# Substitutions in a minibinder for an archaeal protein

The target is a nucleotidyltransferase domain-containing protein from a Nanoarchaeales archaeon.

Target sequence: MENLLTKYSKIIEELKTKKQIDSIILFGSYSTNSQKPNSDLDISIIFKPNSTQTQIDNILSYATEEFDLSDFENLPIPLQYKIVTSGTILKNKELINNIKFKIKHQYIDFLPYLKRSAKNRGIPLNIAL

Starting binder sequence: MRKKFKKAWNRVEKILKKKGKGKYAKLFTEFEKENLASIYYVIKSDHPNMSPEELAEKVASLI

Here is the predicted structure of the unmutated complex.
Amino acid sequence: MENLLTKYSKIIEELKTKKQIDSIILFGSYSTNSQKPNSDLDISIIFKPNSTQTQIDNILSYATEEFDLSDFENLPIPLQYKIVTSGTILKNKELINNIKFKIKHQYIDFLPYLKRSAKNRGIPLNIAL
Amino acid sequence: MRKKFKKAWNRVEKILKKKGKGKYAKLFTEFEKENLASIYYVIKSDHPNMSPEELAEKVASLI
Repeated sequence: MENLLTKYSKIIEELKTKKQIDSIILFGSYSTNSQKPNSDLDISIIFKPNSTQTQIDNILSYATEEFDLSDFENLPIPLQYKIVTSGTILKNKELINNIKFKIKHQYIDFLPYLKRSAKNRGIPLNIAL
Repeated sequence: MRKKFKKAWNRVEKILKKKGKGKYAKLFTEFEKENLASIYYVIKSDHPNMSPEELAEKVASLI
């Protein structure tokens, strides 16, 4: 069985040294040790606020089909919430602890918005916390 | 929309069509589709042994 954490360990350690990376979070099946042979390795990256799009794109280019790198700020709010509450923090745990409260409030505020948007178009949507 | 979210949404849409709810799938904005697709991955995180079809069924049941 191929273990993608082992396969990509050198790349992950290299990413930890990048000054434009504030945090690295492992999520998905590898975070819960429930991975299967065809599972992706899912990693989300929080970049420093002053990062340029070129700097972000260069780092995200380390991704492969099985090594899924994401820019955390571009992820949908439900997934952001799951990542910060249940993910394995590979870099800068203190940062993640500091933003959890903000992310939780964004998620709580977002769900009524999504339900109302769907209702206005006649779509029944039953999303709850 | 990221490729993985599009894959998840396509599975959800297929199930909605089978349930006679295809009209709702057509009415969602791309923003709403992406957020619903993200919930697929939230559920997968909590239920790692659930199949792609089972995950899509869970999301479709919200509609």

Every structure described here, and every gain, loss or lack of change, is computed rather than measured.

## Helices 3 and 4

Problem: What does L62I, in the binder's helix 4, do to the starting design?

Solution: Predicted affinity falls. Isoleucine keeps leucine's backbone hydrogen bond with target N126 and adds packing against target L129, so the contacts do not explain the loss. The starting design remains the running best.

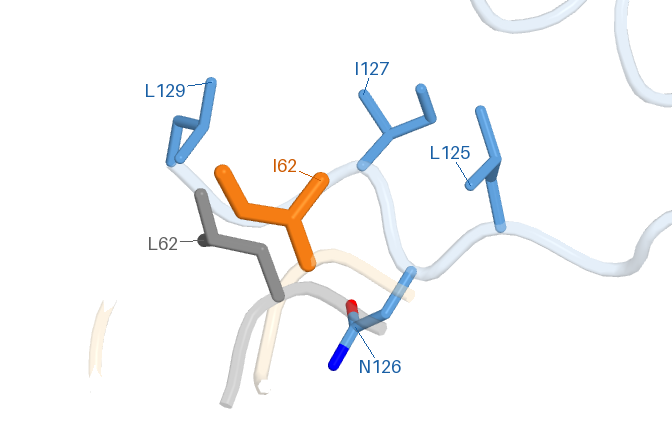
L62I is shown near target L125, N126, I127 and L129, with the old side chain gray, the new one orange and target residues blue. In every panel, a dashed line is a polar contact in that particular model; a bond that most other predictions lack is treated as absent in the text.

Problem: How does E34I/L62F, in helices 3 and 4, fare?

Solution: It brings a predicted gain and becomes the running best. Binder I34 lies against target P76, as the glutamate did. Binder F62 keeps the backbone hydrogen bond and adds packing along the target loop from N126 to L129. The broad ring is a plausible cause, but this candidate alone cannot separate the substitutions.

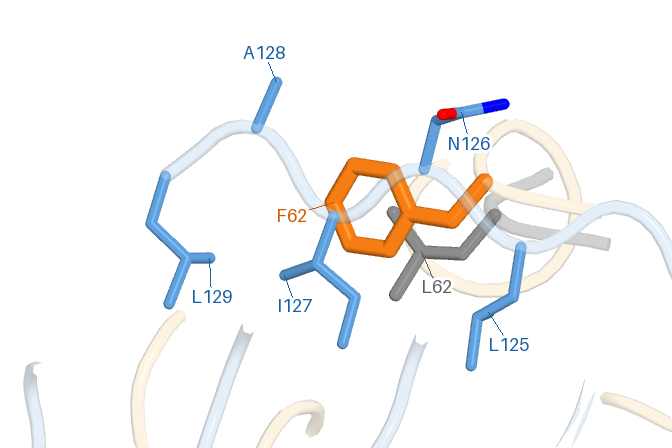
L62F is shown beside the target loop from L125 to L129.

Problem: E32D shortens an acidic side chain in helix 3. What follows?

Solution: Predicted affinity holds steady, and E32 stays. Glutamate touches target L114, hydrogen-bonds to S117 and the A118 backbone, and forms a salt bridge with R121. Aspartate retains only the bridge, while binder F31 picks up target L114. The hydrogen bonds seem to contribute little overall.

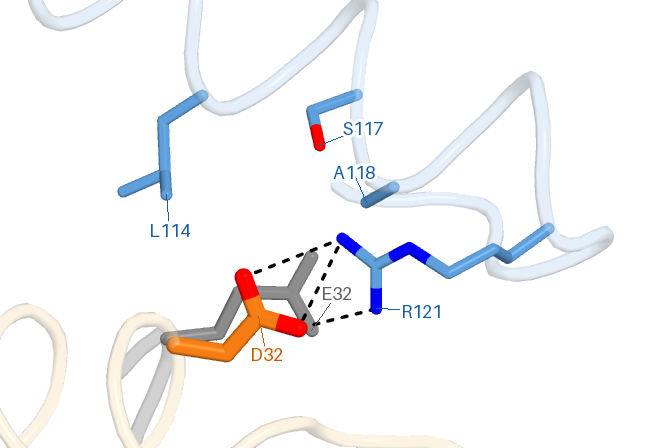
E32D is shown with target L114, S117, A118 and R121.

Problem: What happens when neighbors in helix 3 change together, in F31L/E32M?

Solution: The predicted loss is large. In the running best, F31 rests on target F110 and Y113, beside the polar contacts of binder E32. The candidate cannot be placed reliably on the target, so its contacts are unknown, and neither substitution can be singled out.

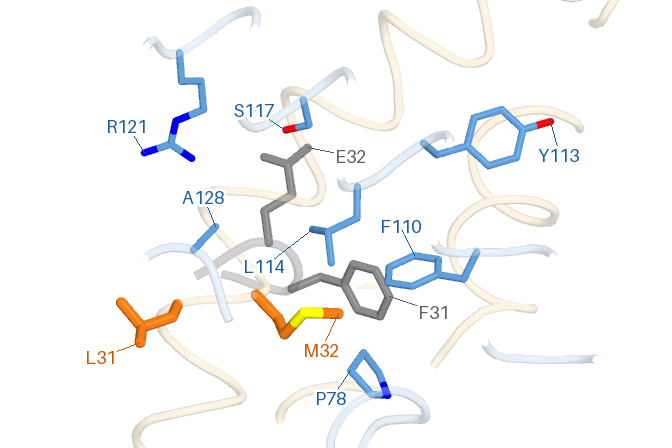
F31L/E32M is shown with target residues including F110, Y113, L114 and R121.

Problem: What if F62L restores leucine in helix 4 while I34 stays?

Solution: Predicted affinity falls sharply, so F62 is kept. The backbone bond to target N126 survives, but packing along N126 to L129 disappears, and contacts shift at the binder's N-terminus. This candidate isolates position 62 and suggests that the ring covers the loop in a way leucine cannot.

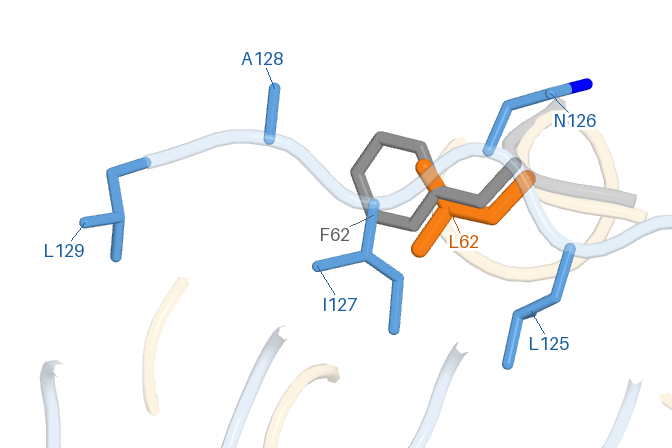
F62L is shown against target residues L125 to L129.

## Helix 2 and the adjoining loop

Problem: Does moving a side-chain branch with L27I, in helix 2, matter?

Solution: It is predicted to be harmless, though it is not adopted. Both residues touch target I123 and hydrogen-bond through the backbone to target R121.

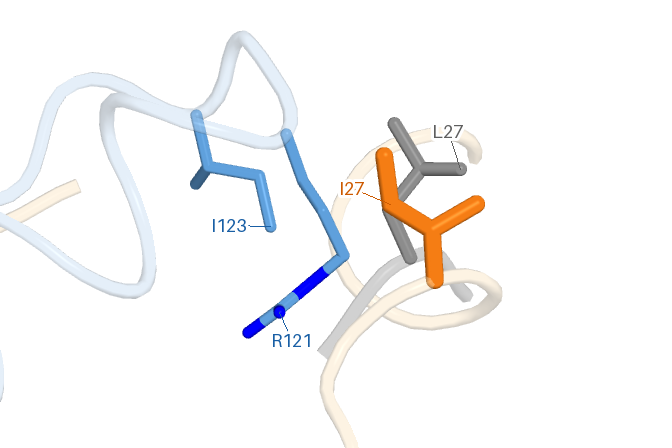
L27I is shown with target R121 and I123.

Problem: What about a positive charge there, with L27K?

Solution: Again predicted affinity is about level, and L27 stays. Lysine preserves both contacts. The backbone bond needs no particular side chain, and lysine's hydrocarbon stem can probably stand in for leucine against target I123.

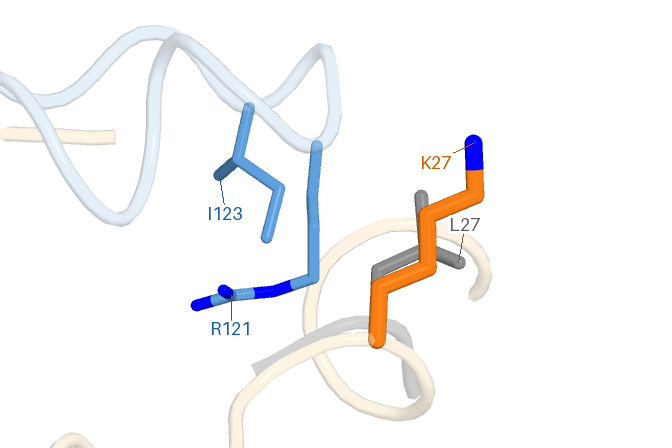
L27K is shown with target R121 and I123.

Problem: F28W enlarges an aromatic residue in the loop after helix 2. What is the effect?

Solution: It is predicted to be very harmful. Phenylalanine touches target I123, whereas tryptophan reaches both I123 and A118. Elsewhere, binder M1 trades target F27 and D68 for S70 and L75, and binder K4 stops packing against target D40. The bulkier ring may nudge the whole binder into a poorer fit.

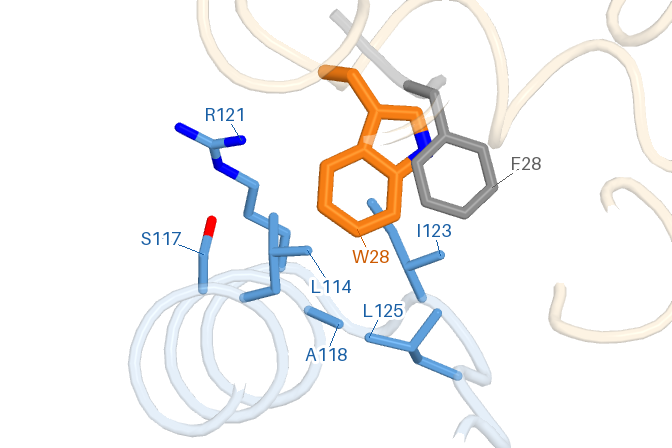
F28W is shown among target residues including A118, R121 and I123.

## Across the helices to the C-terminus

Problem: Y24F/N35Q removes a hydroxyl in helix 2 and lengthens an amide in helix 3. How does it compare?

Solution: The result is a predicted loss. Binder F24 keeps tyrosine's contacts with target I123 and P124. Binder Q35 still meets target F110 but exchanges L114 for P76, and binder F31 loses target Y113. Disturbed packing around helix 3 could be responsible, as could the missing hydroxyl.

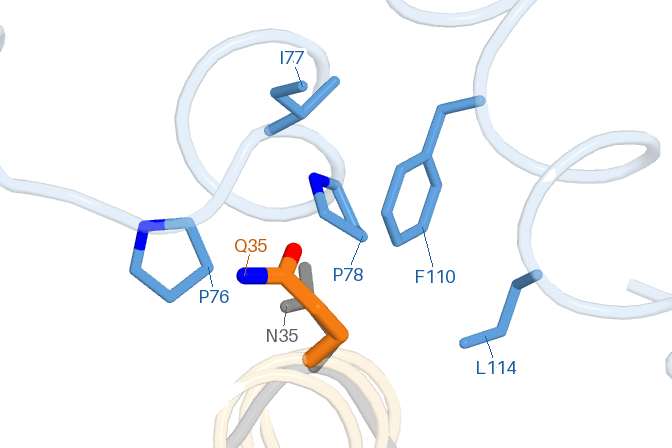
N35Q is shown with target P76, I77, P78, F110 and L114.

Problem: What does the more flexible side chain of I39M do in helix 3?

Solution: The predicted effect is neutral, and I39 stays. Either residue contacts target P78, I127 and L129, so this hydrophobic patch appears to accept both shapes.

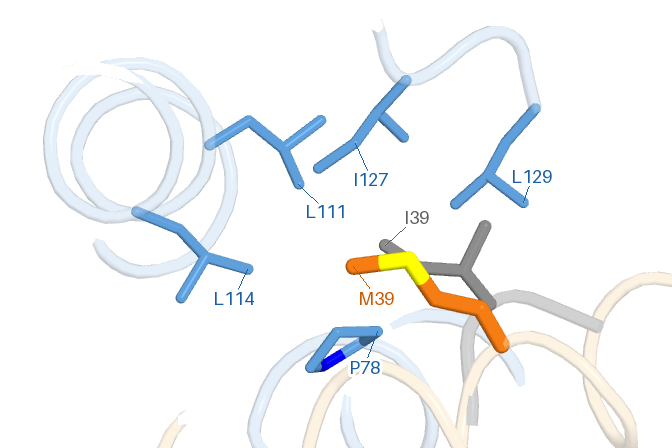
I39M is shown among target residues including P78, I127 and L129.

Problem: I63E puts an acidic side chain at the binder's C-terminus. What results?

Solution: Predicted affinity drops. Isoleucine lies against target L125, while glutamate instead touches N126 and makes a backbone hydrogen bond with P124. Among other shifts, binder K4 loses a salt bridge with target D40. The new contacts apparently fail to repay those given up.

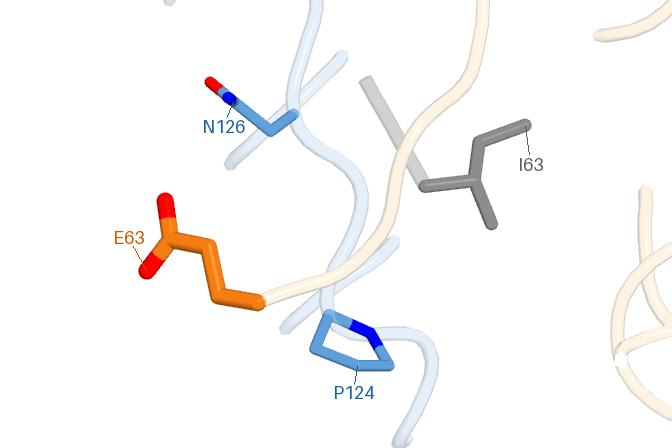
I63E is shown near target P124 and N126, with the old binder laid onto the new pose.

## The start of helix 3 and its surroundings

Problem: How does E32L, replacing a charge with a hydrophobic group, fare?

Solution: Predicted affinity rises, making E32L/E34I/L62F the running best. Leucine gives up glutamate's hydrogen bonds and salt bridge and nestles against target L114 and A118. Binder T29 now meets target R121, binder F31 reaches target L114, and binder R2 pairs with target D68. Burying a carboxylate means stripping away water, so nonpolar packing may be the better bargain, consistent with E32D shedding hydrogen bonds at little predicted cost.

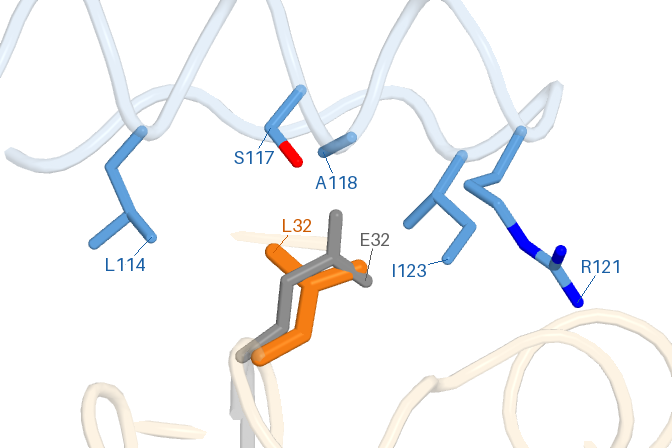
E32L is shown with target L114, S117, A118, R121 and I123.

Problem: What comes of L32I/F62A, in helices 3 and 4?

Solution: The pair is predicted to be harmful. Binder I32 keeps target A118 but loses L114, and binder A62 retains only the backbone bond to target N126. Both sites lose packing, so either or both may account for the decline.

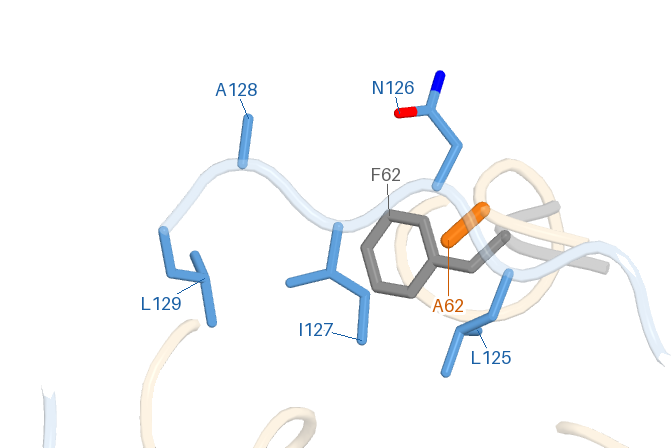
F62A is shown beside target residues L125 to L129.

## The edges of the interface

Problem: What does K4T do in helix 1?

Solution: It lowers predicted affinity. Lysine forms salt bridges with target D42 and D68, whereas threonine makes no lasting contact. This acidic pair probably needs a long, positively charged partner.

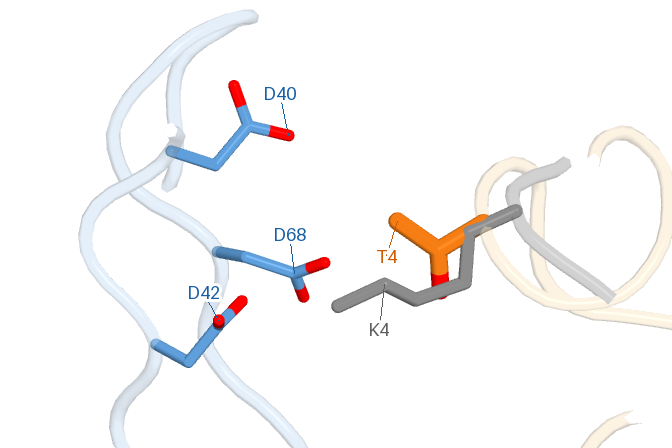
K4T is shown with target D40, D42 and D68.

Problem: Y24H puts a smaller, more polar ring in helix 2. How does it compare?

Solution: There is a predicted loss. Both rings touch target P124, and the contacts offer no clear reason for the difference.

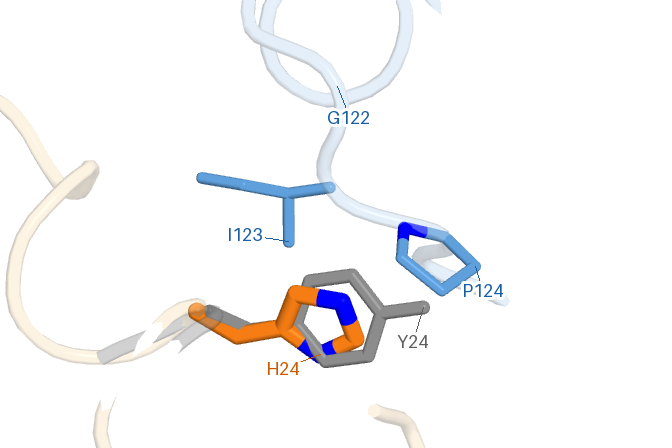
Y24H is shown with target G122, I123 and P124.

Problem: What follows from a neutral amide at the C-terminus, I63N?

Solution: Predicted affinity falls steeply. Isoleucine only grazes target I123, P124 and L125, and asparagine finds no stable partner. Binder F62 also loses its packing against target N126, binder K4 its bridge to target D68, and binder P48 its contact with target S34. Together with I63E, this suggests that a hydrophobic terminus helps seat the binder.

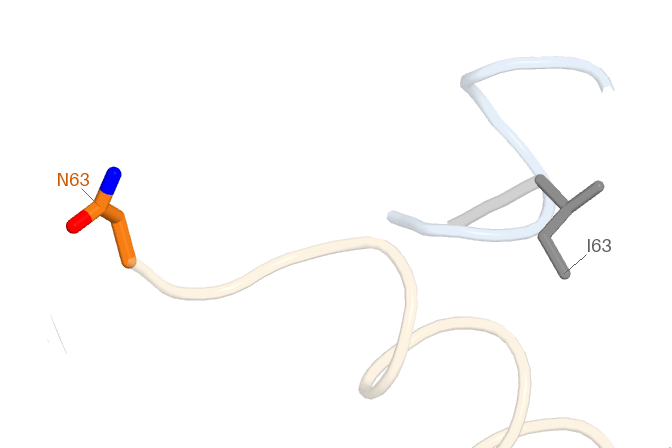
I63N is shown with the old binder laid onto the new pose and no target residue near enough to draw.

## What the target wants

The best design overall carries E32L/E34I/L62F, with a large predicted gain over the start and a confidently modelled interface.

Final sequence: MRKKFKKAWNRVEKILKKKGKGKYAKLFTEFLKINLASIYYVIKSDHPNMSPEELAEKVASFI

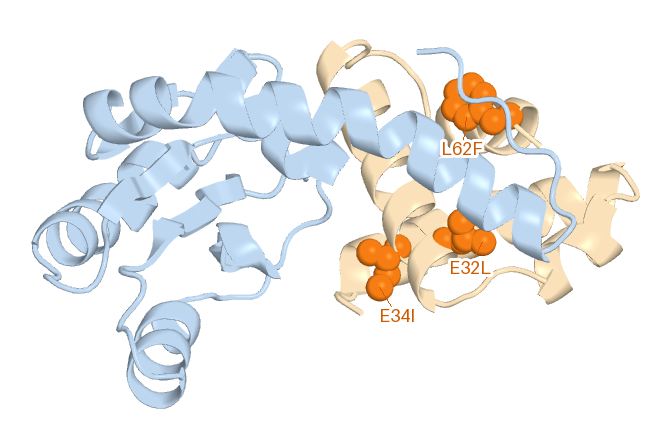
The final complex is shown with the target pale blue, the binder pale orange and the side chains that differ from the start as orange spheres.

The predictions favor hydrophobic cover for the target helix around L114 and the loop that follows it. The clearest preferences are phenylalanine at binder position 62, along target N126 to L129, and leucine at 32, against target L114 and A118. They also favor keeping binder K4 opposite the target's aspartates, along with Y24, F28 and I63. Binder F5, F31, I34, N35 and D46 sit in the modelled interface, but their separate contributions are untested. Position 27 accepts leucine, isoleucine or lysine, and position 39 isoleucine or methionine.

The same predictions argue against smaller aliphatic residues at 62, tryptophan at 28, histidine at 24, polar residues at 63 and removing the charge at 4, as well as the pairs F31L/E32M and Y24F/N35Q. Extra contacts alone are a poor guide, since L62I and F28W both add some while predicted affinity falls.